# Fitting a minibinder to the strands and loops of a PilZ domain

A binder that covers exposed strands must shield greasy side chains from water while finding partners for the polar groups it buries. The site on this target, a bacterial PilZ domain-containing protein, posed both problems, mixing valine, leucine and methionine with serines, charged residues and accessible backbone.

Target sequence: MNTTLLPPERRRNSRIPLVISVRERSASGVVMCVATDISESGMALKRASDSMAPSPVILEFSLPGIEGLVRVTARFIRQIQTASVQLGAVRFDSVPESLNGWLAQCGHSPMT

Starting minibinder: MLSYEELKKMLEQQIKFLAKDFTANDKNAKITAESLRQSYRDFIKANANLKDDKEEFMKLIDKYFDKVIARIERREAQ

Folding the sequences together gives this model.
Amino acid sequence: MNTTLLPPERRRNSRIPLVISVRERSASGVVMCVATDISESGMALKRASDSMAPSPVILEFSLPGIEGLVRVTARFIRQIQTASVQLGAVRFDSVPESLNGWLAQCGHSPMT
Amino acid sequence: MLSYEELKKMLEQQIKFLAKDFTANDKNAKITAESLRQSYRDFIKANANLKDDKEEFMKLIDKYFDKVIARIERREAQ
């Protein structure tokens, strides 16, 4: 788990609440997930698996207002098994331009 | 950003995406699917901009997750 203290809000670290389906591809196969928030650096996921995720994974998902799938390589920084679902946090290795644009349109104003 | 109709279409696509590719070998597949259903329902409950349409979105979510559950049950019956 990334033990995130409650720091002052920053634009680059703001999370956007959402619910989207995410396909997680790895050497172990495909795991379907639901993302519950997203930022420029990563996602929070509920994973349809009771196994630890390998590293790295490729995440594929569709965002409202963007044609086609966003595809990004990511690594898990936290995985916690609950009784019903595995919770994970991932960090993106690099952020596609389409995702950066989408985040900016969702009310995050980058410094220009 | 998105109109109500655009958001509805995107939610349908999101859930269909999950339902078509929900092939995980999770031995708790039904319990996991129900937790994912609840994530979508919780999102709708929290969204103030959907006031009068929440019930319709709940029905949409349940429609597709019922299909996910049925697919899991058919797989387990084999």
């Amino acid at each position: 788990m990334n033990t995130t203290l409650l720091p002052p809000e920053r634009r680059r670290n703001s999370r956007i609440p959402l619910v989207i389906s995410v396909r997680e591809r790895s050497a172990s196969g495909v795991v379907m997930c639901v993302a519950t928030d997203i930022s420029e650096s990563g996602m929070a996921l509920k994973r349809a698996s009771d196994s630890m995720a390998p590293s790295p994974v490729i995440l594929e998902f569709s965002l409202p207002g963007i044609e086609g799938l966003v595809r990004v390589t990511a690594r898990f920084i936290r995985q916690i098994q609950t009784a019903s679902v595995q919770l994970g946090a991932v960090r993106f290795d690099s952020v596609p331009e389409s995702l950066n644009g989408w985040l900016a349109q969702c009310g995050h104003s980058p410094m220009t | 950003m998105l109109s109500y109709e655009e958001l509805k279409k995107m939610l349908e696509q999101q859930i269909k995406f999950l339902a078509k590719d929900f092939t995980a070998n999770d031995k708790n597949a039904k319990i996991t699917a129900e937790s994912l259903r609840q994530s979508y329902r919780d999102f709708i409950k929290a969204n103030a901009n959907l006031k009068d349409d929440k019930e319709e979105f709940m029905k949409l979510i349940d429609k597709y997750f019922d299909k996910v559950i049925a697919r899991i049950e058919r797989r387990e019956a084999q």

All structures and binding outcomes here were predicted by computation, not measured in an assay.

The 78-residue binder initially relied mostly on two helices. From the first, Gln14 hydrogen-bonded to the backbone of target Ser21 and Ser62, and Phe17 lay against target Arg23, Met32 and Leu69. From the second, Leu36, Tyr40 and Phe43 covered the area around target Val19 and Val34. Each step made changes to the incumbent, the best binder up to that point.

## Step 1: Asp26 to Lys, Lys27 to Glu, Ile31 to Asn, Ser39 to Gln

The modelled interaction got weaker, and the starting design stayed. Both charge reversals fell in a loop that only grazed the target, whereas Ile31 had rested on target Ser84 and Ser39 had hydrogen-bonded to target Lys46. The variant could not be placed reliably, leaving the cause open.

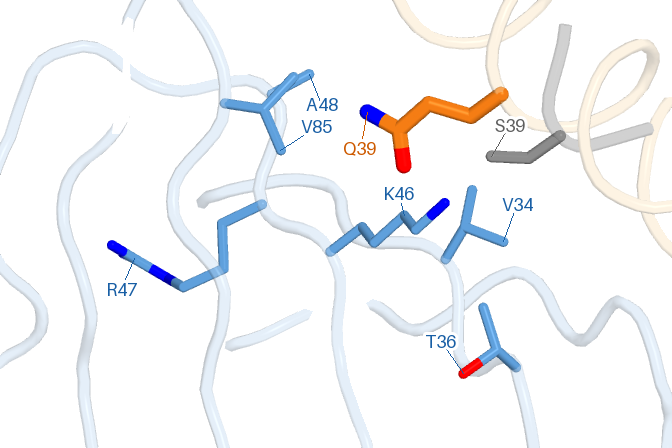
Ser39 to Gln near target Val34 and Lys46, with the old side chain gray, the new one orange and target residues blue. Dashes in these pictures mark polar contacts in a single prediction; the text follows the consensus of the predictions, so the two can differ.

## Step 2: Ala24 to Val, Tyr40 to Val

This pair weakened the modelled interaction. Ala24 had touched target Ala48, while Tyr40 had covered target Val19 and Val34 and hydrogen-bonded to target Ser21. No dependable complex emerged, but valine may have been too short to replace the ring.

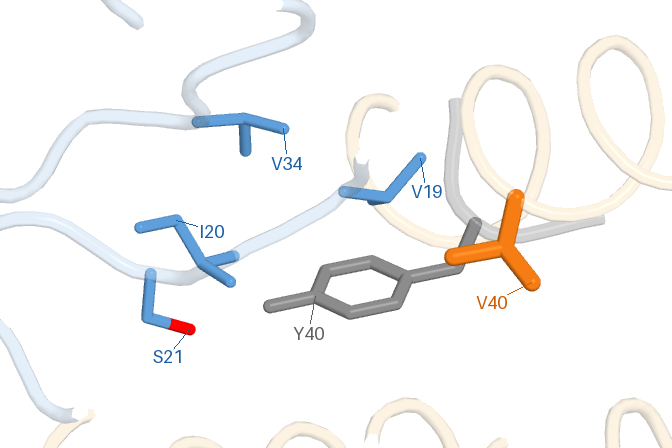
Tyr40 to Val beside target Val19, Ser21 and Val34.

## Step 3: Phe17 to His, Ile31 to Ser

The modelled interaction was essentially unchanged, so neither change was kept. His17 merely brushed target Arg23, and Ser31 lost most contact with target Ser84. New hydrogen bonds from binder Ser35 to target Lys46 may have offset the lost packing.

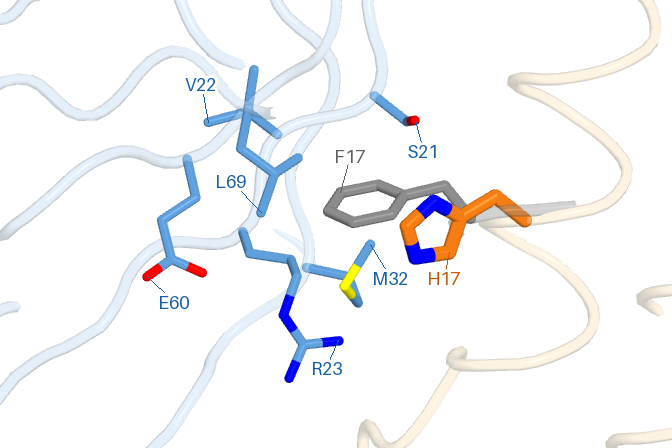
Phe17 to His among target Arg23, Met32 and Leu69.

## Step 4: Gln14 to Thr, Asp26 to Lys

A weaker modelled interaction followed, with no trustworthy binding geometry. Threonine probably lacked the reach for glutamine's bonds to the backbone of target Ser21 and Ser62, although the accompanying loop change could also have contributed.

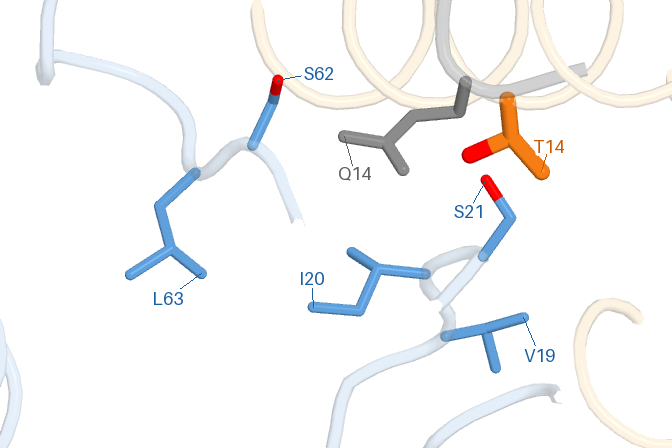
Gln14 to Thr near target Ile20, Ser21 and Ser62.

## Step 5: Gln14 to Leu, Leu18 to Asn

Here the modelled interaction became much weaker. Leucine could not supply Gln14's side-chain hydrogen bonds, and asparagine put a polar group where binder Leu18 had met target Met32. Either mismatch could have mattered, but the new contacts were too uncertain to read.

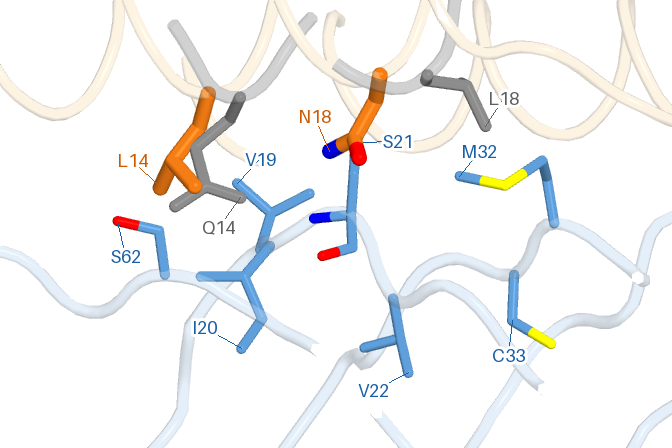
Binder Gln14 to Leu and Leu18 to Asn, overlaid on the earlier pose near target Ser21, Met32 and Ser62.

## Step 6: Leu18 to Glu, Asp21 to Glu, Phe22 to Tyr, Leu36 to Met

These changes greatly weakened the modelled interaction, and the binder found no convincing position. The old residues had covered target Met32, Val34 and Ala48, with Asp21 forming a salt bridge to target Arg23. Bringing a charge against the target's methionine was one plausible cost.

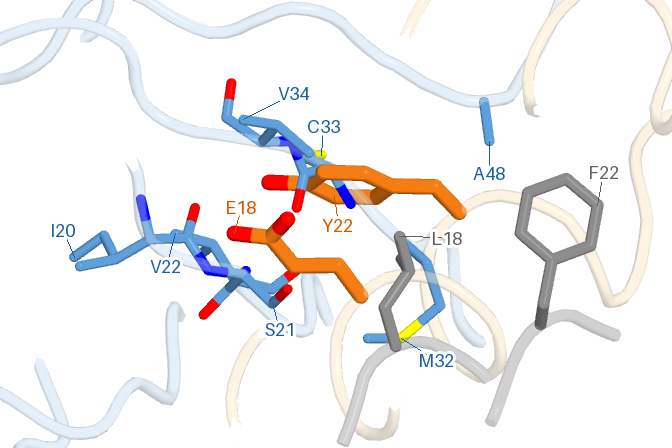
Binder Phe22 to Tyr and Leu18 to Glu, overlaid on the earlier pose near target Met32 and Ala48.

## Step 7: Leu18 to Asn, Leu36 to Ser, Ser39 to Gly, Tyr40 to Met

The modelled interaction came out far weaker, without a reliable structure for the complex. Leucines that had covered target Met32 and Val34 became small polar residues, and the ring over target Val19 disappeared. Glycine may also have loosened the second helix.

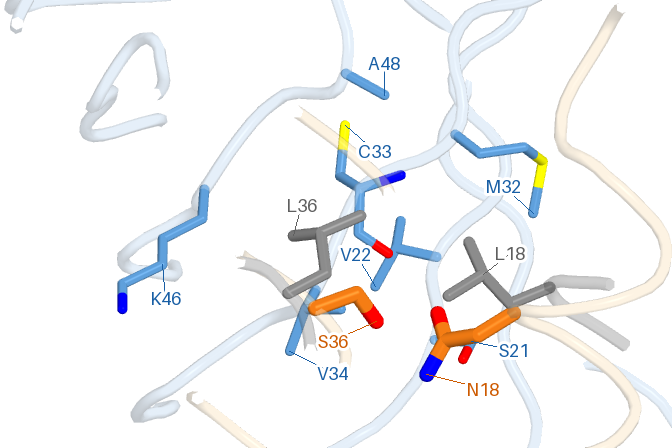
Binder Leu18 to Asn and Leu36 to Ser, overlaid on the earlier pose near target Met32, Val34 and Lys46.

## Step 8: Asp21 to Gly, Tyr40 to Phe

The modelled interaction grew much stronger, and this variant became the incumbent. Phe40 still covered target Val19 and Val34 but lacked tyrosine's hydrogen bonds to target Ser21, while Gly21 gave up the salt bridge to target Arg23. Those losses alone did not explain the gain. Polar groups must shed water to enter an interface, and perhaps one or both had not repaid that cost.

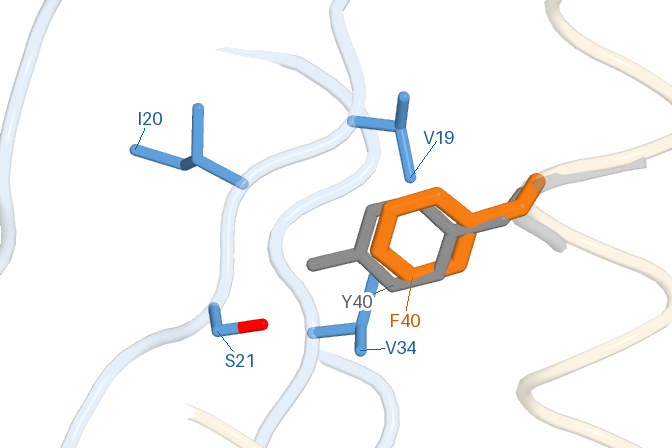
Tyr40 to Phe beside target Val19, Ser21 and Val34.

## Step 9: Met1 to Gln, Gln14 to Asn, Ser39 to Ala, Phe43 to Asn

Against the new incumbent, the modelled interaction was much weaker. Asn14 kept glutamine's amide on a shorter arm, Ala39 lacked the hydroxyl that had bonded to target Lys46, and Asn43 removed a ring from target Leu18 and Val19. With no credible placement, these possible costs could not be separated.

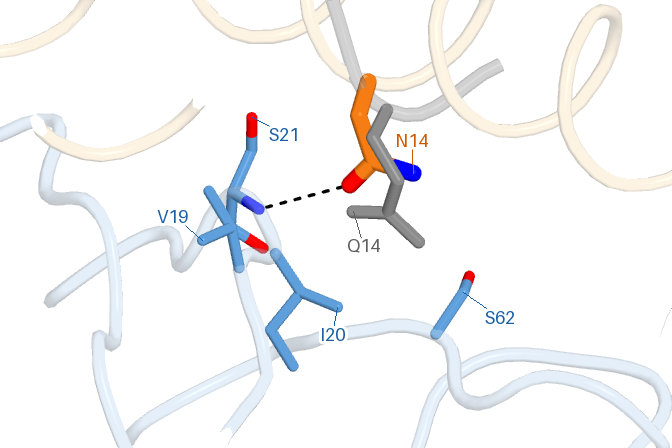
Gln14 to Asn near target Ser21 and Ser62.

## Step 10: Met10 to His

This single change strengthened the modelled interaction and was carried forward. Methionine, on the first helix, had leaned on target Pro64. Histidine kept that contact, reached target Leu18 and hydrogen-bonded to the backbone of target Val19. Its flat, polar ring apparently suited a spot offering both nonpolar surface and a backbone partner.

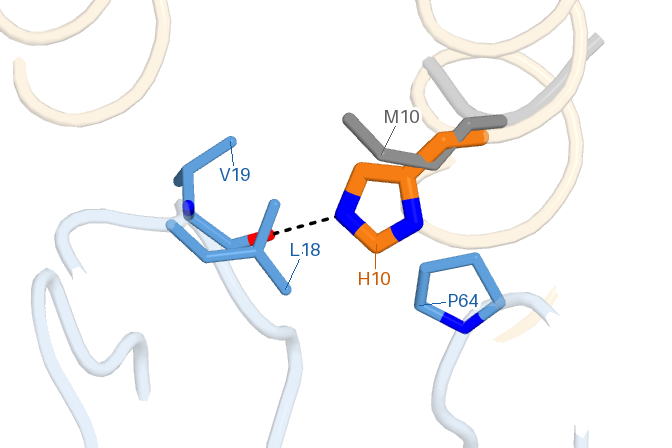
Met10 to His among target Leu18, Val19 and Pro64.

## Step 11: Gln14 to Tyr

Tyrosine made the modelled interaction far weaker. The hydrogen bonds to target Ser21 and Ser62 gave way to packing against target Leu18, the binder shifted, and its His10 lost the bond to target Val19. Made alone, this change gave the clearest evidence that Gln14 anchored the first helix.

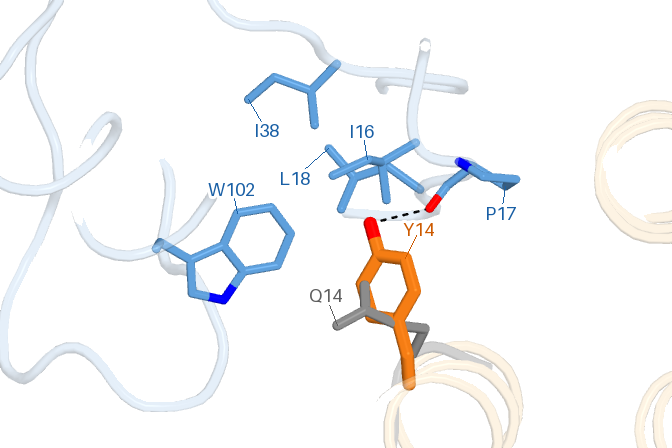
Gln14 to Tyr near target Leu18 and Trp102, with the old binder overlaid on the new pose.

## Step 12: Met1 to Ser, Phe17 to Tyr, Ser39 to Gln, Phe40 to Tyr

The modelled interaction weakened sharply. Tyr17 lost phenylalanine's contacts with target Val22, Arg23 and Leu69, and Gln39 touched target Lys46 without serine's hydrogen bond. Tyr40 regained a bond to target Ser21, which did not rescue the set. The added ring hydroxyls may have been costly to bury.

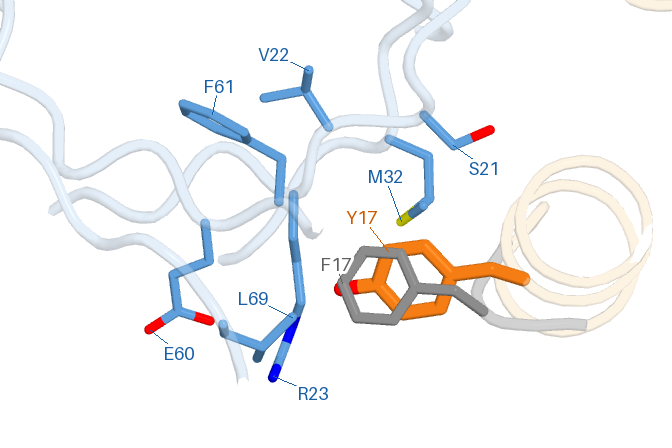
Phe17 to Tyr among target Ser21, Met32 and Leu69.

## Step 13: Phe17 to Leu, Ser35 to Pro, Ser39 to Arg, Phe43 to Ile

A much weaker modelled interaction resulted. The binder moved, and although Arg39 bonded to the backbone of target Leu18 and Thr36 and Ile43 reached the target's tail, Leu17 made almost no contact. Pro35 lost a backbone bond to target Lys46 and may have strained its helix.

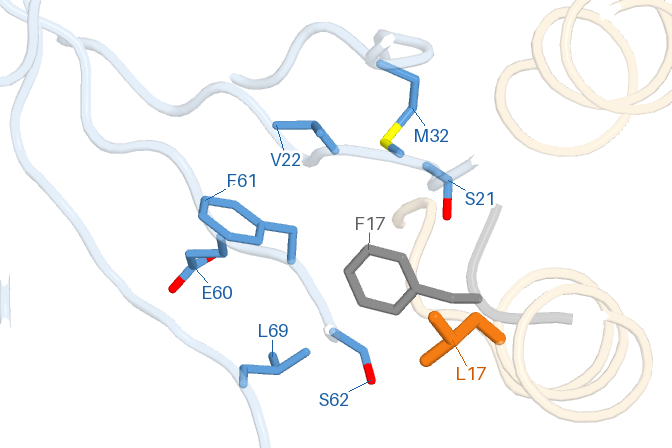
Phe17 to Leu near target Ser21, Met32 and Ser62.

## Step 14: Ile15 to Phe

The modelled interaction held about steady, and the incumbent remained. Isoleucine had only skimmed target Ser21, and phenylalanine found no lasting partner. Extra hydrophobic bulk seemed to offer little at this edge of the first helix.

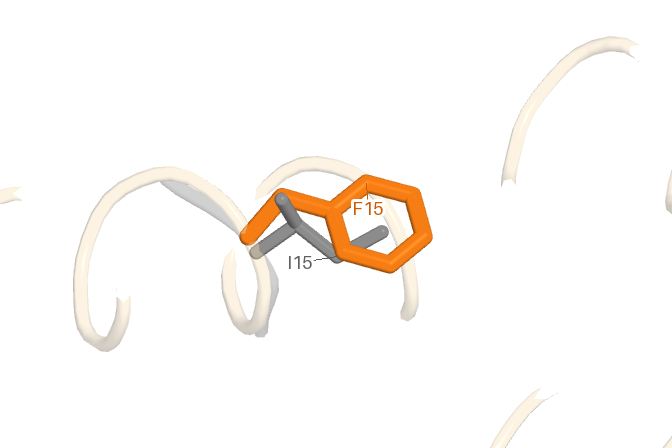
Ile15 to Phe, with no target residue near enough to draw.

## Step 15: Leu18 to Gly, Leu36 to Val, Ser39 to Ile, Phe43 to Gln

These changes left the modelled interaction about level and were not adopted. In a shifted pose, binder positions 18, 36 and 43 all lost packing, while Ile39 settled against target Val34, Lys46 and Val85. Gains and losses may have cancelled.

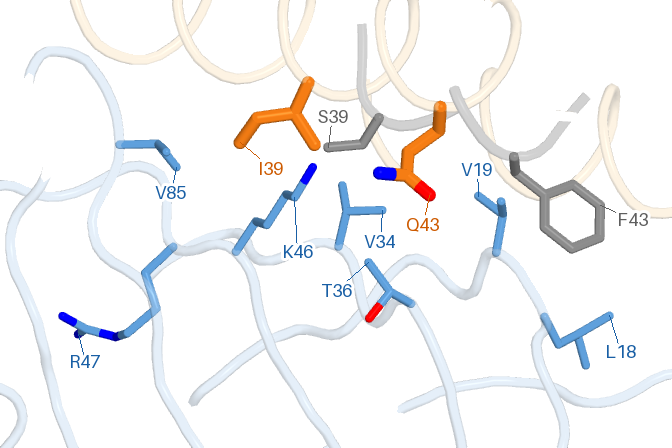
Ser39 to Ile and Phe43 to Gln near target Val19, Val34 and Val85.

## Step 16: Leu2 to Lys, Phe17 to Asp, Leu36 to Val, Phe40 to Leu

The modelled interaction got far weaker. Lys2 left target Pro64, Asp17 abandoned nearly all of the ring's contacts, and Val36 and Leu40 drew back from target Val34 as the binder moved. Stripping hydrophobic surface from several patches at once was the likely cause.

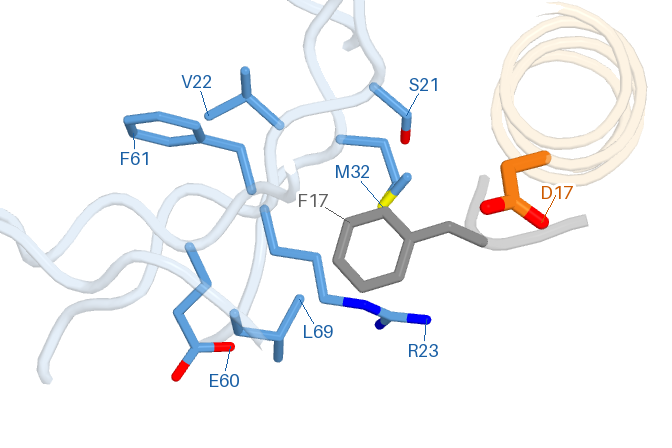
Phe17 to Asp among target Arg23, Met32 and Glu60.

## Step 17: Ile31 to Lys, Phe40 to Trp

Together these made the modelled interaction stronger, giving a new incumbent. Ile31 had by then lost steady contact, whereas Lys31 hydrogen-bonded to the backbone of target Ala48 and Ser84, a job suited to its long, amine-tipped chain. Trp40 stayed on target Val19 but left Val34. Either change could have contributed.

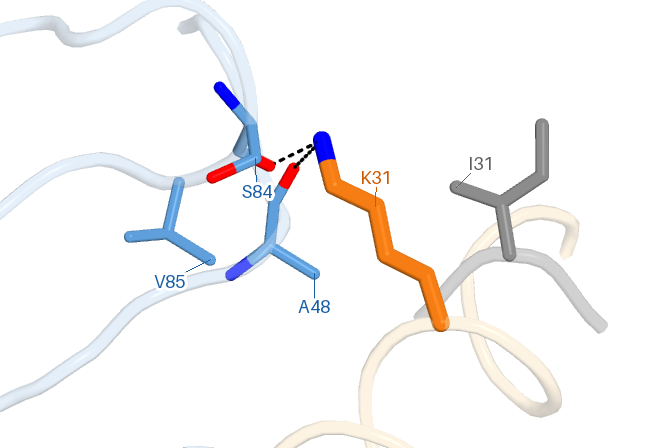
Ile31 to Lys beside target Ala48, Ser84 and Val85.

## Step 18: Leu2 to Phe, Ser35 to Ile, Leu36 to Ala, Lys54 to Arg

The modelled interaction strengthened, and all four changes were kept. Phe2 added target Leu18, Trp102 and Cys106 to leucine's contact with target Pro64. Where serine had hardly touched, Ile35 nestled among target Val34, Lys46, Ala48 and Val85. Ala36 largely withdrew from target Val34, and Arg54, on the third helix, made no steady contact. Broader hydrophobic coverage probably helped, though no change was isolated.

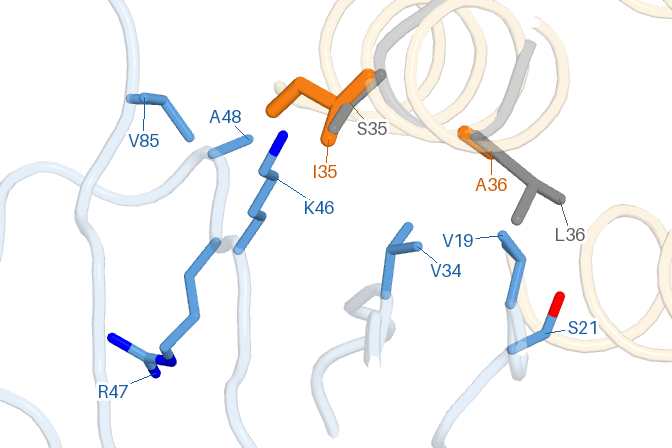
Ser35 to Ile and Leu36 to Ala near target Val34, Lys46 and Val85.

## Step 19: Met1 to Gln, Lys31 to Ile

There was no appreciable change in the modelled interaction, so the incumbent stood. Gln1 loosened the contact with target Cys106, and Ile31 still touched target Ala48 without lysine's hydrogen bonds. Those bonds therefore seemed dispensable in this background.

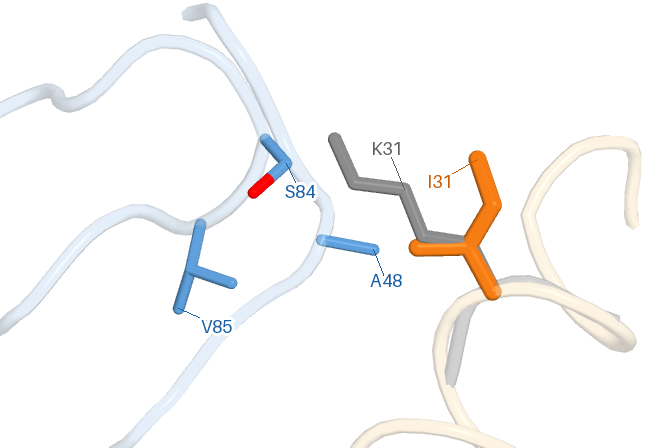
Lys31 to Ile beside target Ala48 and Ser84.

## The final design and what the target wanted

The best design came from step 18, with a modelled interaction much stronger than at the start. It carried Phe2, His10, Gly21, Lys31, Ile35, Ala36, Trp40 and Arg54.

Final sequence: MFSYEELKKHLEQQIKFLAKGFTANDKNAKKTAEIARQSWRDFIKANANLKDDREEFMKLIDKYFDKVIARIERREAQ

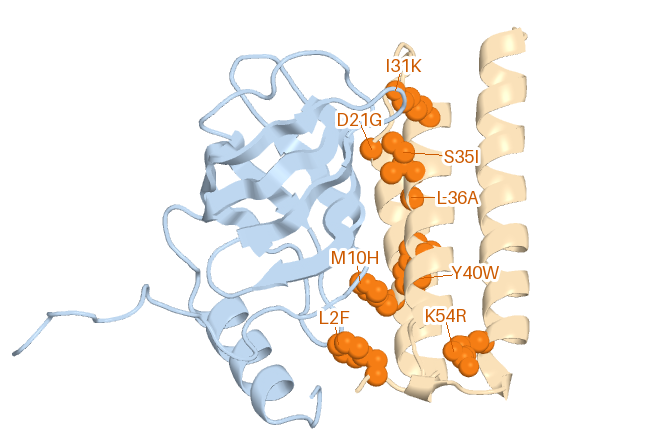
The final complex, with the target pale blue, the binder pale orange and side chains that differ from the start as orange spheres.

The predictions favored polar side chains that reached the target's backbone: glutamine at binder position 14 for target Ser21 and Ser62, and histidine at position 10 for target Val19. Single changes supported both.

Around these they favored hydrophobic cover, though that evidence came from combined changes. On the binder, this meant phenylalanine at 17 over target Met32 and Leu69, phenylalanine or tryptophan at 40 over target Val19, phenylalanine at 2 by target Pro64 and Trp102, and isoleucine at 35 by target Val34 and Val85. Binder Leu18 and Phe43 added packing but were replaceable in one combination, and positions 15 and 31 appeared tolerant.

The predictions argued against replacing Gln14, dropping the aromatic ring at binder position 40, or putting acidic residues at its positions 17 and 18. Nor did they reward every polar contact, since the largest predicted gain came with the loss of a salt bridge and of tyrosine's hydrogen bonds.